The target is a PRC-barrel domain containing protein from Arthrobacter.

Target sequence: MAQGEITKLQSATVWDSDGKKLGDVNDVHLERETGVPAWITVSLGLLNSRKHYAPLANSRFERDELHLGWTKSEIADSPKTASAAELSPEEESALIDHYRLRDGAE

Starting antibody Fv, numbered sequentially along each chain: VH: EVQLVESGAEVKKPGSSVKVSCKASGYRLTSGATHWVRQAPGQGLEWMGGIIVIFDVAYYAQKFQGRVTITADESTSTAYMELSSLRSEDTAVYYCARHLILLGPFLDVWGQGTTVTVSS VL: QSALTQPASVSGSLGQSVTISCTGTSSDIGGYNYVSWYQQHPGKAPNLMIYENNKRSGVSNRFSGSKSGNTASLTISGLQAEDEADYYCSSYVGGGRYVFGGGTKLTVL

The predicted pose of the binder on its target:
Amino acid sequence: MAQGEITKLQSATVWDSDGKKLGDVNDVHLERETGVPAWITVSLGLLNSRKHYAPLANSRFERDELHLGWTKSEIADSPKTASAAELSPEEESALIDHYRLRDGAE
Amino acid sequence: EVQLVESGAEVKKPGSSVKVSCKASGYRLTSGATHWVRQAPGQGLEWMGGIIVIFDVAYYAQKFQGRVTITADESTSTAYMELSSLRSEDTAVYYCARHLILLGPFLDVWGQGTTVTVSS
Amino acid sequence: QSALTQPASVSGSLGQSVTISCTGTSSDIGGYNYVSWYQQHPGKAPNLMIYENNKRSGVSNRFSGSKSGNTASLTISGLQAEDEADYYCSSYVGGGRYVFGGGTKLTVL
């Protein structure tokens, strides 16, 4: 169990792949099957009013700084979700496809 | 194009250590976890441990706790498994294997295996 | 770490179907645990065939997986000579951990 890692993520500052500051982590979401942290949410848009899921895959986490593997625009263009509390399988599949997380999978 | 390439065969004396490398290409180690599975001659597969690279958090099977160290260096795309205090029963083929986060907890790509022989 | 129980060997004739069982407990198969199946030919690395009843891309439709209670099953229909191999089940038991079955040698008669 990575409880300490979840706590560190919850207080992290988020940067995109170009080094642009996106703000702080809102929520940490676990992969249902494994309990491994897999997504975070960040608030983007006008007055940071829109929450977007960003994958933890391909990120770096150093000294409370979370550097995502995607650009701000890629994250802002991600599929809308109905709730920040839980992803449906369909919503998660759409996010996986958007971020091309199946590239290199068999 | 996606592959895991392991270091070459090793012959070791009892009491020594071995460090096997596993270089990933075609994907980034931070997209998932890297696991180590061994197979003694004529025996089955035995999970030894793994590392979730993004968090630098390693997990070990109880049998190997204290003797195995699993690490990763994302900058070189290489994972490592070091087994210490080697015994003859550690003679086996050592595989690395990949688990991609969000695509399910299965080992979809395997290295070719590294033969480690511990001889007195 | 607990092992999953598989028969040591199974056999079937060309064109027939065989089923390989993988039995554990409520903590490794019977709960929310994901089960996967690997094929291993002599001298080769294991190859993922089935993940939680889903066939891996490129795997023949002749392979299917199922799970009921504490038992997972791999069914191979239309047996061919190349199916002769060792088969391992594996369960993800949480916390980054995996457990393997003892393996089943499939002989095609």

Nothing here was measured: all structures and outcomes are computed predictions.

Q: Gain, loss or no change from heavy-chain Arg28 to Gln and Phe55 to Asp?

A: A large predicted loss. In the starting design, Arg28 rests against the target's Asn58, and Phe55, in CDR-H2, against its Glu5, Leu9 and Pro37. The mutant has no reliable modelled pose. Asp probably sits badly beside an acidic residue and a greasy patch, though either substitution could contribute.

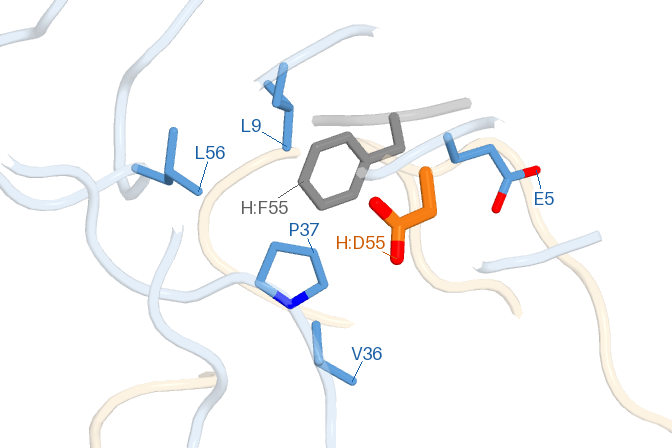
Heavy-chain Phe55 to Asp near target Glu5, Leu9 and Pro37, with the old side chain gray, the new one orange and the target blue. In every panel, a dashed line is a polar contact in that particular model; the text goes by what most predictions agree on, which may be fewer bonds.

Q: Would heavy-chain Thr30 to Asn and Pro105 to Lys make the antibody bind any differently?

A: Yes, far more weakly, by prediction. Thr30, in CDR-H1, shares a backbone hydrogen bond with target Asn58, while Pro105, in CDR-H3, meets target Glu33 and Thr34. The mutant cannot be placed with confidence. Lys might seem to suit Glu33, but proline's rigidity may matter more.

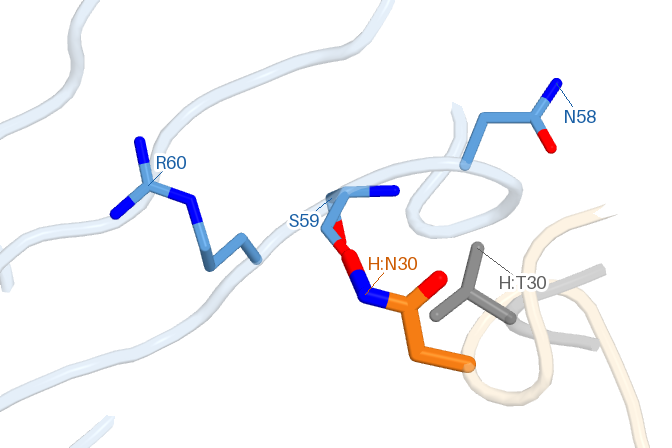
Heavy-chain Thr30 to Asn near target Asn58, Ser59 and Arg60.

Q: Is heavy-chain Thr30 to Ser with Phe55 to Glu an upgrade?

A: No, a steep predicted downgrade, with no dependable pose. Ser removes only a methyl group beside target Asn58. The likelier culprit is Glu, which again brings negative charge to where a ring covered target Leu9 and Pro37.

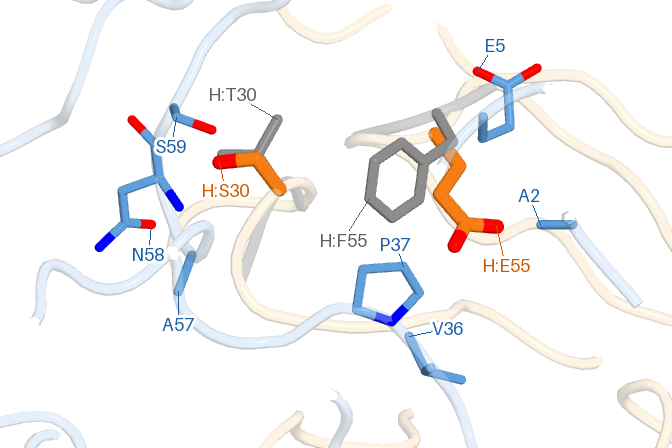
Heavy-chain Phe55 to Glu and Thr30 to Ser, laid onto the earlier pose near target Glu5, Pro37 and Asn58.

Q: Gain, loss or no change from heavy-chain Thr30 to Leu and Phe55 to Met?

A: A predicted loss. Leu30 touches target Asn58 and Ser59 but lacks the backbone hydrogen bond. Met55 keeps target Glu5 and Leu9 while losing Pro37. Staying hydrophobic at 55 seems less damaging than turning acidic.

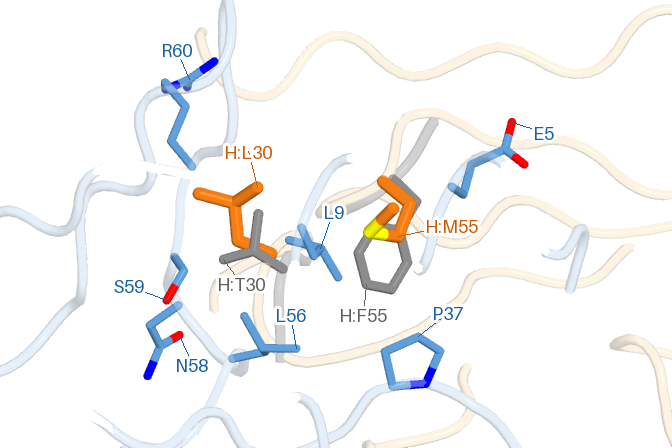
Heavy-chain Phe55 to Met and Thr30 to Leu near target Leu9, Pro37 and Asn58.

Q: Would heavy-chain Ile101 to Leu and light-chain Gly96 to Met change binding?

A: Yes, predicted binding is stronger. Ile101 met target Val36 and Ala38, whereas Leu keeps only Val36. In CDR-L3, Gly96 had no steady contact, and Met now reaches Val36 too, so enclosing that hydrophobic residue from both chains may be the benefit. Heavy-chain Phe55 also trades target Glu5 for Met1. Both substitutions carry forward into the running best.

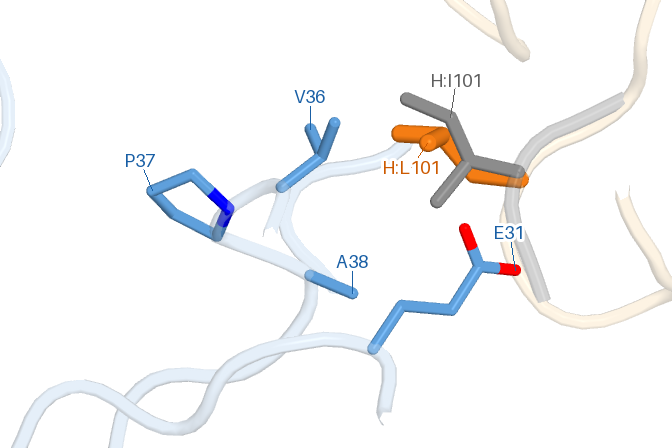
Heavy-chain Ile101 to Leu near target Val36 and Ala38.

Q: Is heavy-chain Ser31 to Val with Asp108 to Asn an upgrade?

A: No, a predicted downgrade. Ser31 hydrogen-bonds to target Asn58, which Val, lacking a hydroxyl, only grazes. Asn108 turns a faint contact with target Ala105 into a hydrogen bond to its backbone. That apparently cannot offset the losses, which include heavy-chain Ile52's contact with target Val36.

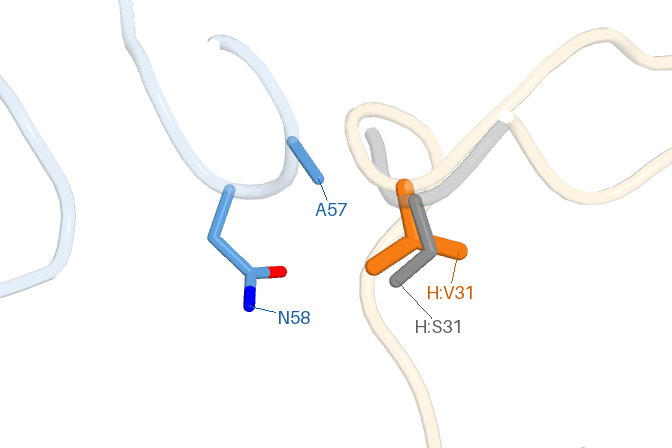
Heavy-chain Ser31 to Val near target Ala57 and Asn58.

Q: Gain, loss or no change from heavy-chain Leu100 to Trp and Pro105 to Tyr?

A: A large computed loss. Leu100 lies against target Ala105, and Pro105 against target Glu33 and Thr34. No convincing pose emerges for the mutant, perhaps because two bulky rings crowd or reshape CDR-H3.

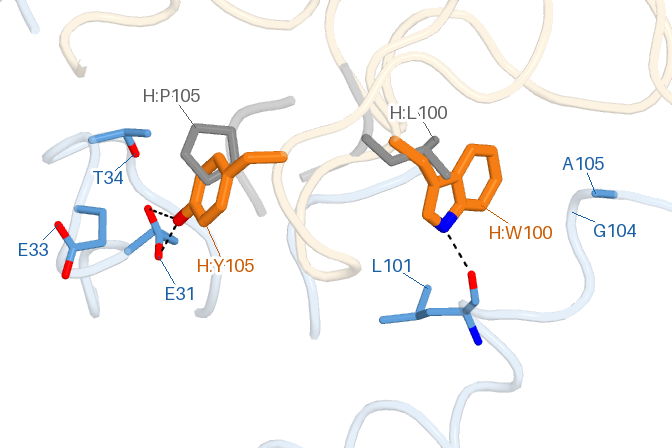
Heavy-chain Pro105 to Tyr and Leu100 to Trp near target Glu33, Thr34 and Ala105.

Q: Would heavy-chain Leu101 to Val and Gly104 to Val leave binding any different from the running best?

A: Yes, it is expected to be far weaker. Leu101 contacts target Val36, and Gly104 skims target Glu31. The mutant's placement is uncertain. The shorter Val101 may fall short of its partner, and Val104 may resist a backbone shape that glycine allows.

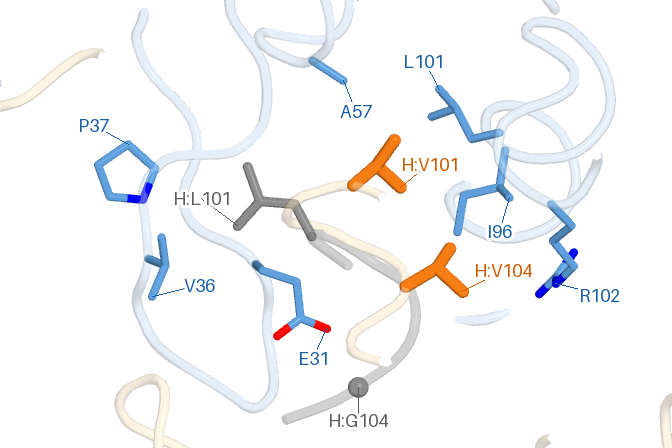
Heavy-chain Leu101 to Val and Gly104 to Val near target Glu31 and Val36.

Q: Is heavy-chain Ile54 to Val with Val57 to Thr an upgrade?

A: No, a modelled downgrade. Shortening Ile54 loosens its contact with target Leu56, while Thr57 hydrogen-bonds to target Glu5, which Val simply leaned on. Heavy-chain contacts with target Gly104 and Ala105 also vanish, suggesting effects beyond CDR-H2.

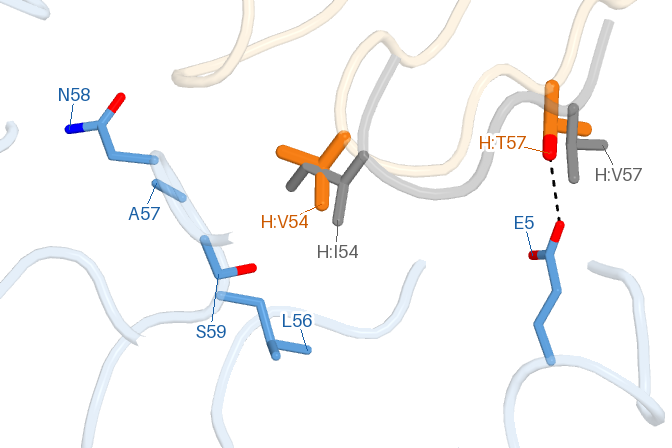
Heavy-chain Ile54 to Val and Val57 to Thr near target Glu5 and Leu56.

Q: Gain, loss or no change from heavy-chain Gly104 to Phe and Asp108 to Asn?

A: A large predicted loss. Gly104 brushed target Glu31, and Phe finds no steady partner. Asn108 again bonds to the backbone of target Ala105. The contacts hardly explain so big a drop, but both mutants replacing this glycine fare very poorly, hinting that the loop needs it.

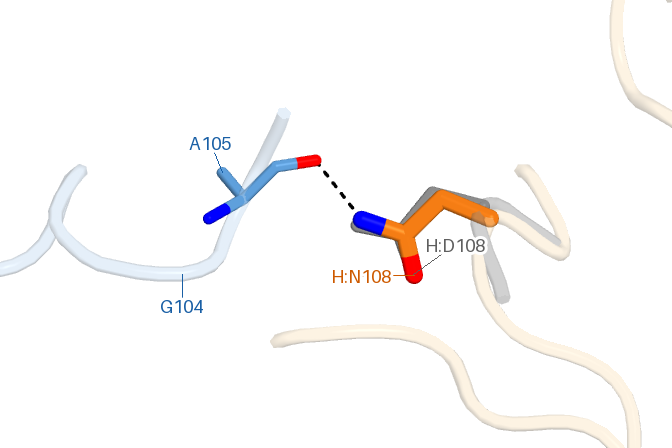
Heavy-chain Asp108 to Asn near target Gly104 and Ala105.

Q: Would heavy-chain Phe55 to Arg and light-chain Tyr34 to His make the antibody bind any differently?

A: Yes, far more weakly in the prediction, which settles on no clear pose. Phe55 covers target Met1, Leu9 and Pro37, and Tyr34, in CDR-L1, lies against target Glu33. The greasy patch seems to welcome positive charge no more than negative, though His34 may share the blame.

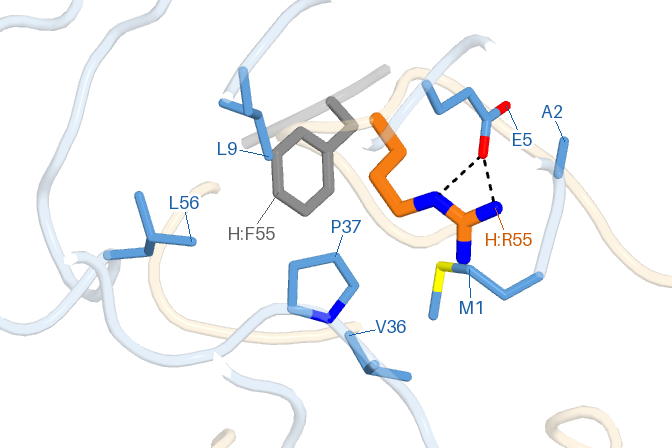
Heavy-chain Phe55 to Arg near target Met1, Leu9 and Pro37.

Q: Is heavy-chain Arg98 to Ile with light-chain Tyr34 to Arg an upgrade?

A: No, a predicted downgrade. Ile cannot reproduce Arg98's hydrogen bond to the backbone of target Gly104. Arg34 loses tyrosine's contact with target Glu33 and, despite the opposite charge, forms no lasting salt bridge. Heavy-chain Thr30's backbone bond to target Asn58 goes too.

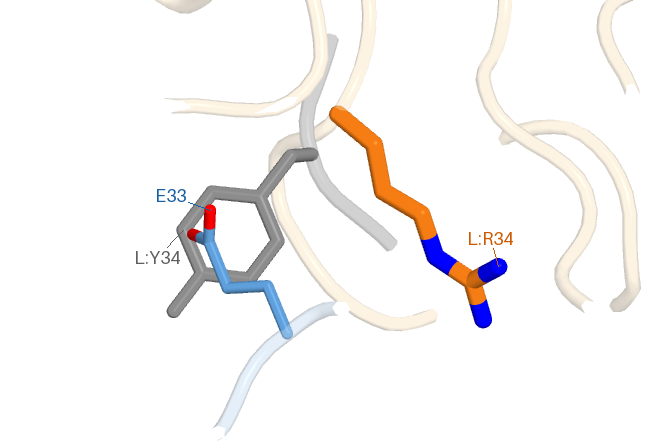
Light-chain Tyr34 to Arg near target Glu33.

Q: Gain, loss or no change from light-chain Ser57 to Arg and Tyr92 to Asn?

A: A predicted gain. Position 57, in CDR-L2, merely shifts from grazing target Glu106 to grazing Ala105. Tyr92 pressed against target Thr34 and hydrogen-bonded to its backbone, whereas Asn only brushes Glu33 and Thr34. The contacts don't explain the gain, though a smaller residue might ease crowding. Both substitutions join the running best.

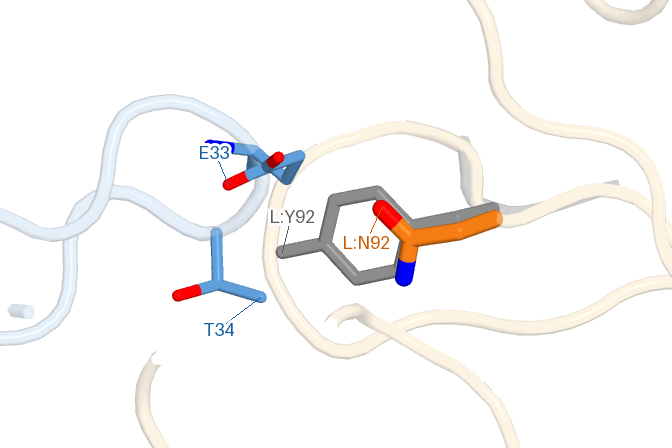
Light-chain Tyr92 to Asn near target Glu33 and Thr34.

Q: Would heavy-chain Ile54 to Val and light-chain Gly95 to Asn change binding?

A: Yes, computed binding is weaker. Ile54 now has only glancing contacts around target Leu56, as does Val. Gly95 skimmed target Glu33 and Thr34, while Asn hydrogen-bonds to the backbones of target Met1 and Thr34. These added bonds leave the loss unexplained.

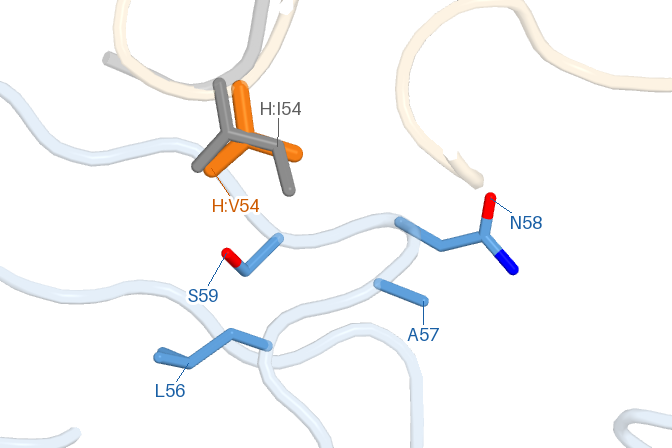
Heavy-chain Ile54 to Val near target Leu56, Asn58 and Ser59.

Q: Is heavy-chain Leu101 to Ile with light-chain Asn92 to Tyr an upgrade?

A: No, a large predicted downgrade. Both reversions recover old contacts, Ile101 with target Ala38 and Tyr92 with target Thr34. However, light-chain Met96 loses target Val36, which may be the more valuable contact.

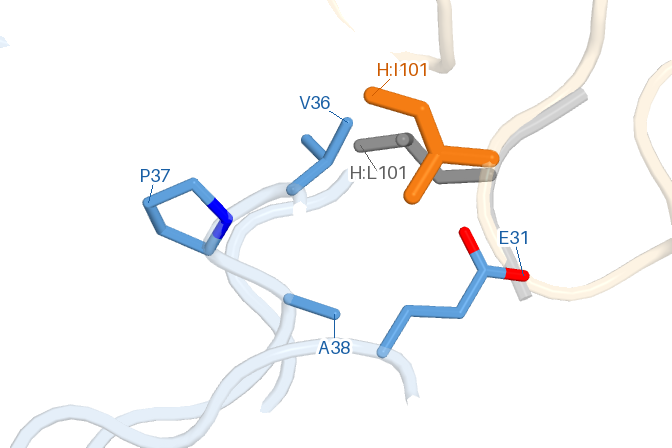
Heavy-chain Leu101 to Ile near target Val36 and Ala38.

Q: Gain, loss or no change from heavy-chain Ile54 to Val and light-chain Asn92 to Tyr?

A: A large modelled loss. Position 54 stays loosely against target Leu56, and Tyr92 again settles on target Thr34. The contacts offer little explanation, but each substitution has also appeared in other losing pairs.

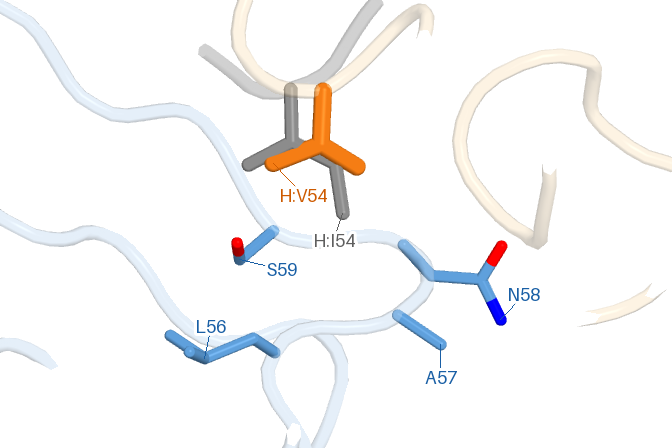
Heavy-chain Ile54 to Val near target Leu56, Ala57 and Ser59.

Q: Would light-chain Asn92 to Tyr and Gly95 to Asn leave binding any different from the running best?

A: Yes, it is predicted to be weaker. Tyr92 regains target Thr34, while Asn95 only grazes target Met1 and Thr34, without its earlier hydrogen bonds. Light-chain Met96 again loses target Val36, so the ring may hinder its CDR-L3 neighbours.

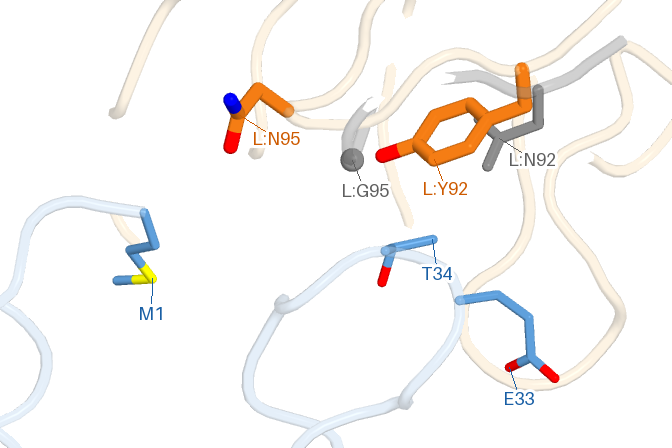
Light-chain Asn92 to Tyr and Gly95 to Asn near target Met1, Glu33 and Thr34.

Q: Is heavy-chain Phe55 to Ile with Leu101 to Tyr an upgrade?

A: No, a predicted downgrade. Ile55 keeps target Pro37 and picks up Glu5 but gives up Met1 and Leu9, probably covering the patch less well. Tyr101 retains target Val36. Elsewhere, heavy-chain Thr30 loses target Asn58 and bonds to the backbone of Ser59.

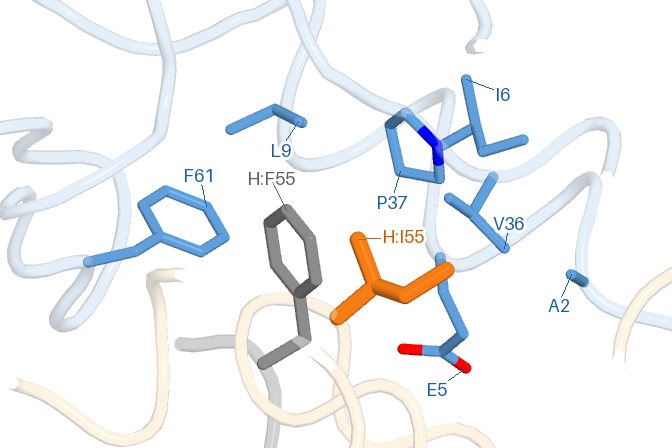
Heavy-chain Phe55 to Ile near target Glu5, Leu9 and Pro37.

The best design overall carries heavy-chain Ile101 to Leu with light-chain Ser57 to Arg, Tyr92 to Asn and Gly96 to Met. It is predicted to be far better than the start, with a confidently modelled interface.

Final sequence: VH: EVQLVESGAEVKKPGSSVKVSCKASGYRLTSGATHWVRQAPGQGLEWMGGIIVIFDVAYYAQKFQGRVTITADESTSTAYMELSSLRSEDTAVYYCARHLLLLGPFLDVWGQGTTVTVSS VL: QSALTQPASVSGSLGQSVTISCTGTSSDIGGYNYVSWYQQHPGKAPNLMIYENNKRRGVSNRFSGSKSGNTASLTISGLQAEDEADYYCSSNVGGMRYVFGGGTKLTVL

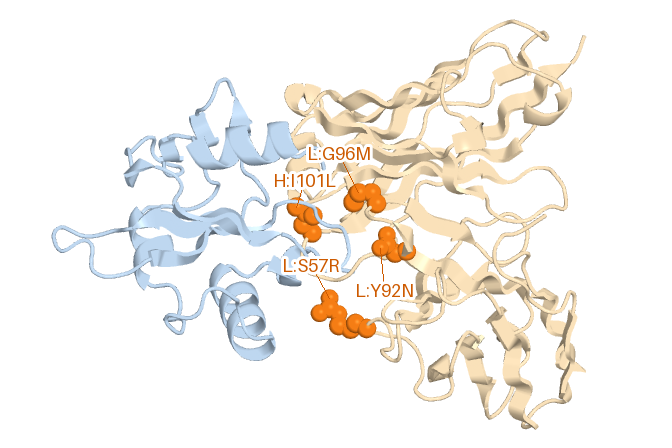
The final complex, with the target pale blue, the antibody pale orange and side chains that differ from the start as orange spheres.

So what does this target want? Substitutions came in pairs, so individual preferences are inferences. The predictions favor hydrophobic cover in two places: heavy-chain Phe55 over target Met1, Leu9 and Pro37, and heavy-chain Ile52 and Leu101 with light-chain Met96 around target Val36. Heavy-chain Leu102 extends that cover to target Ala38 and Trp39.

Around this core, they favor hydrogen-bonding partners: heavy-chain Thr30 for target Asn58, heavy-chain Arg98 for the backbone of target Gly104, and light-chain Tyr34 for target Arg32 and Glu33. Heavy-chain Asp108 and light-chain Arg56 bond to the backbone of target Glu106.

In the heavy chain, the predictions argue against charge at 55, shortening Ile54, and replacing Gly104 or Pro105 with larger residues. At light-chain 92, they prefer a small, polar Asn to Tyr, even though the ring touches more of the target.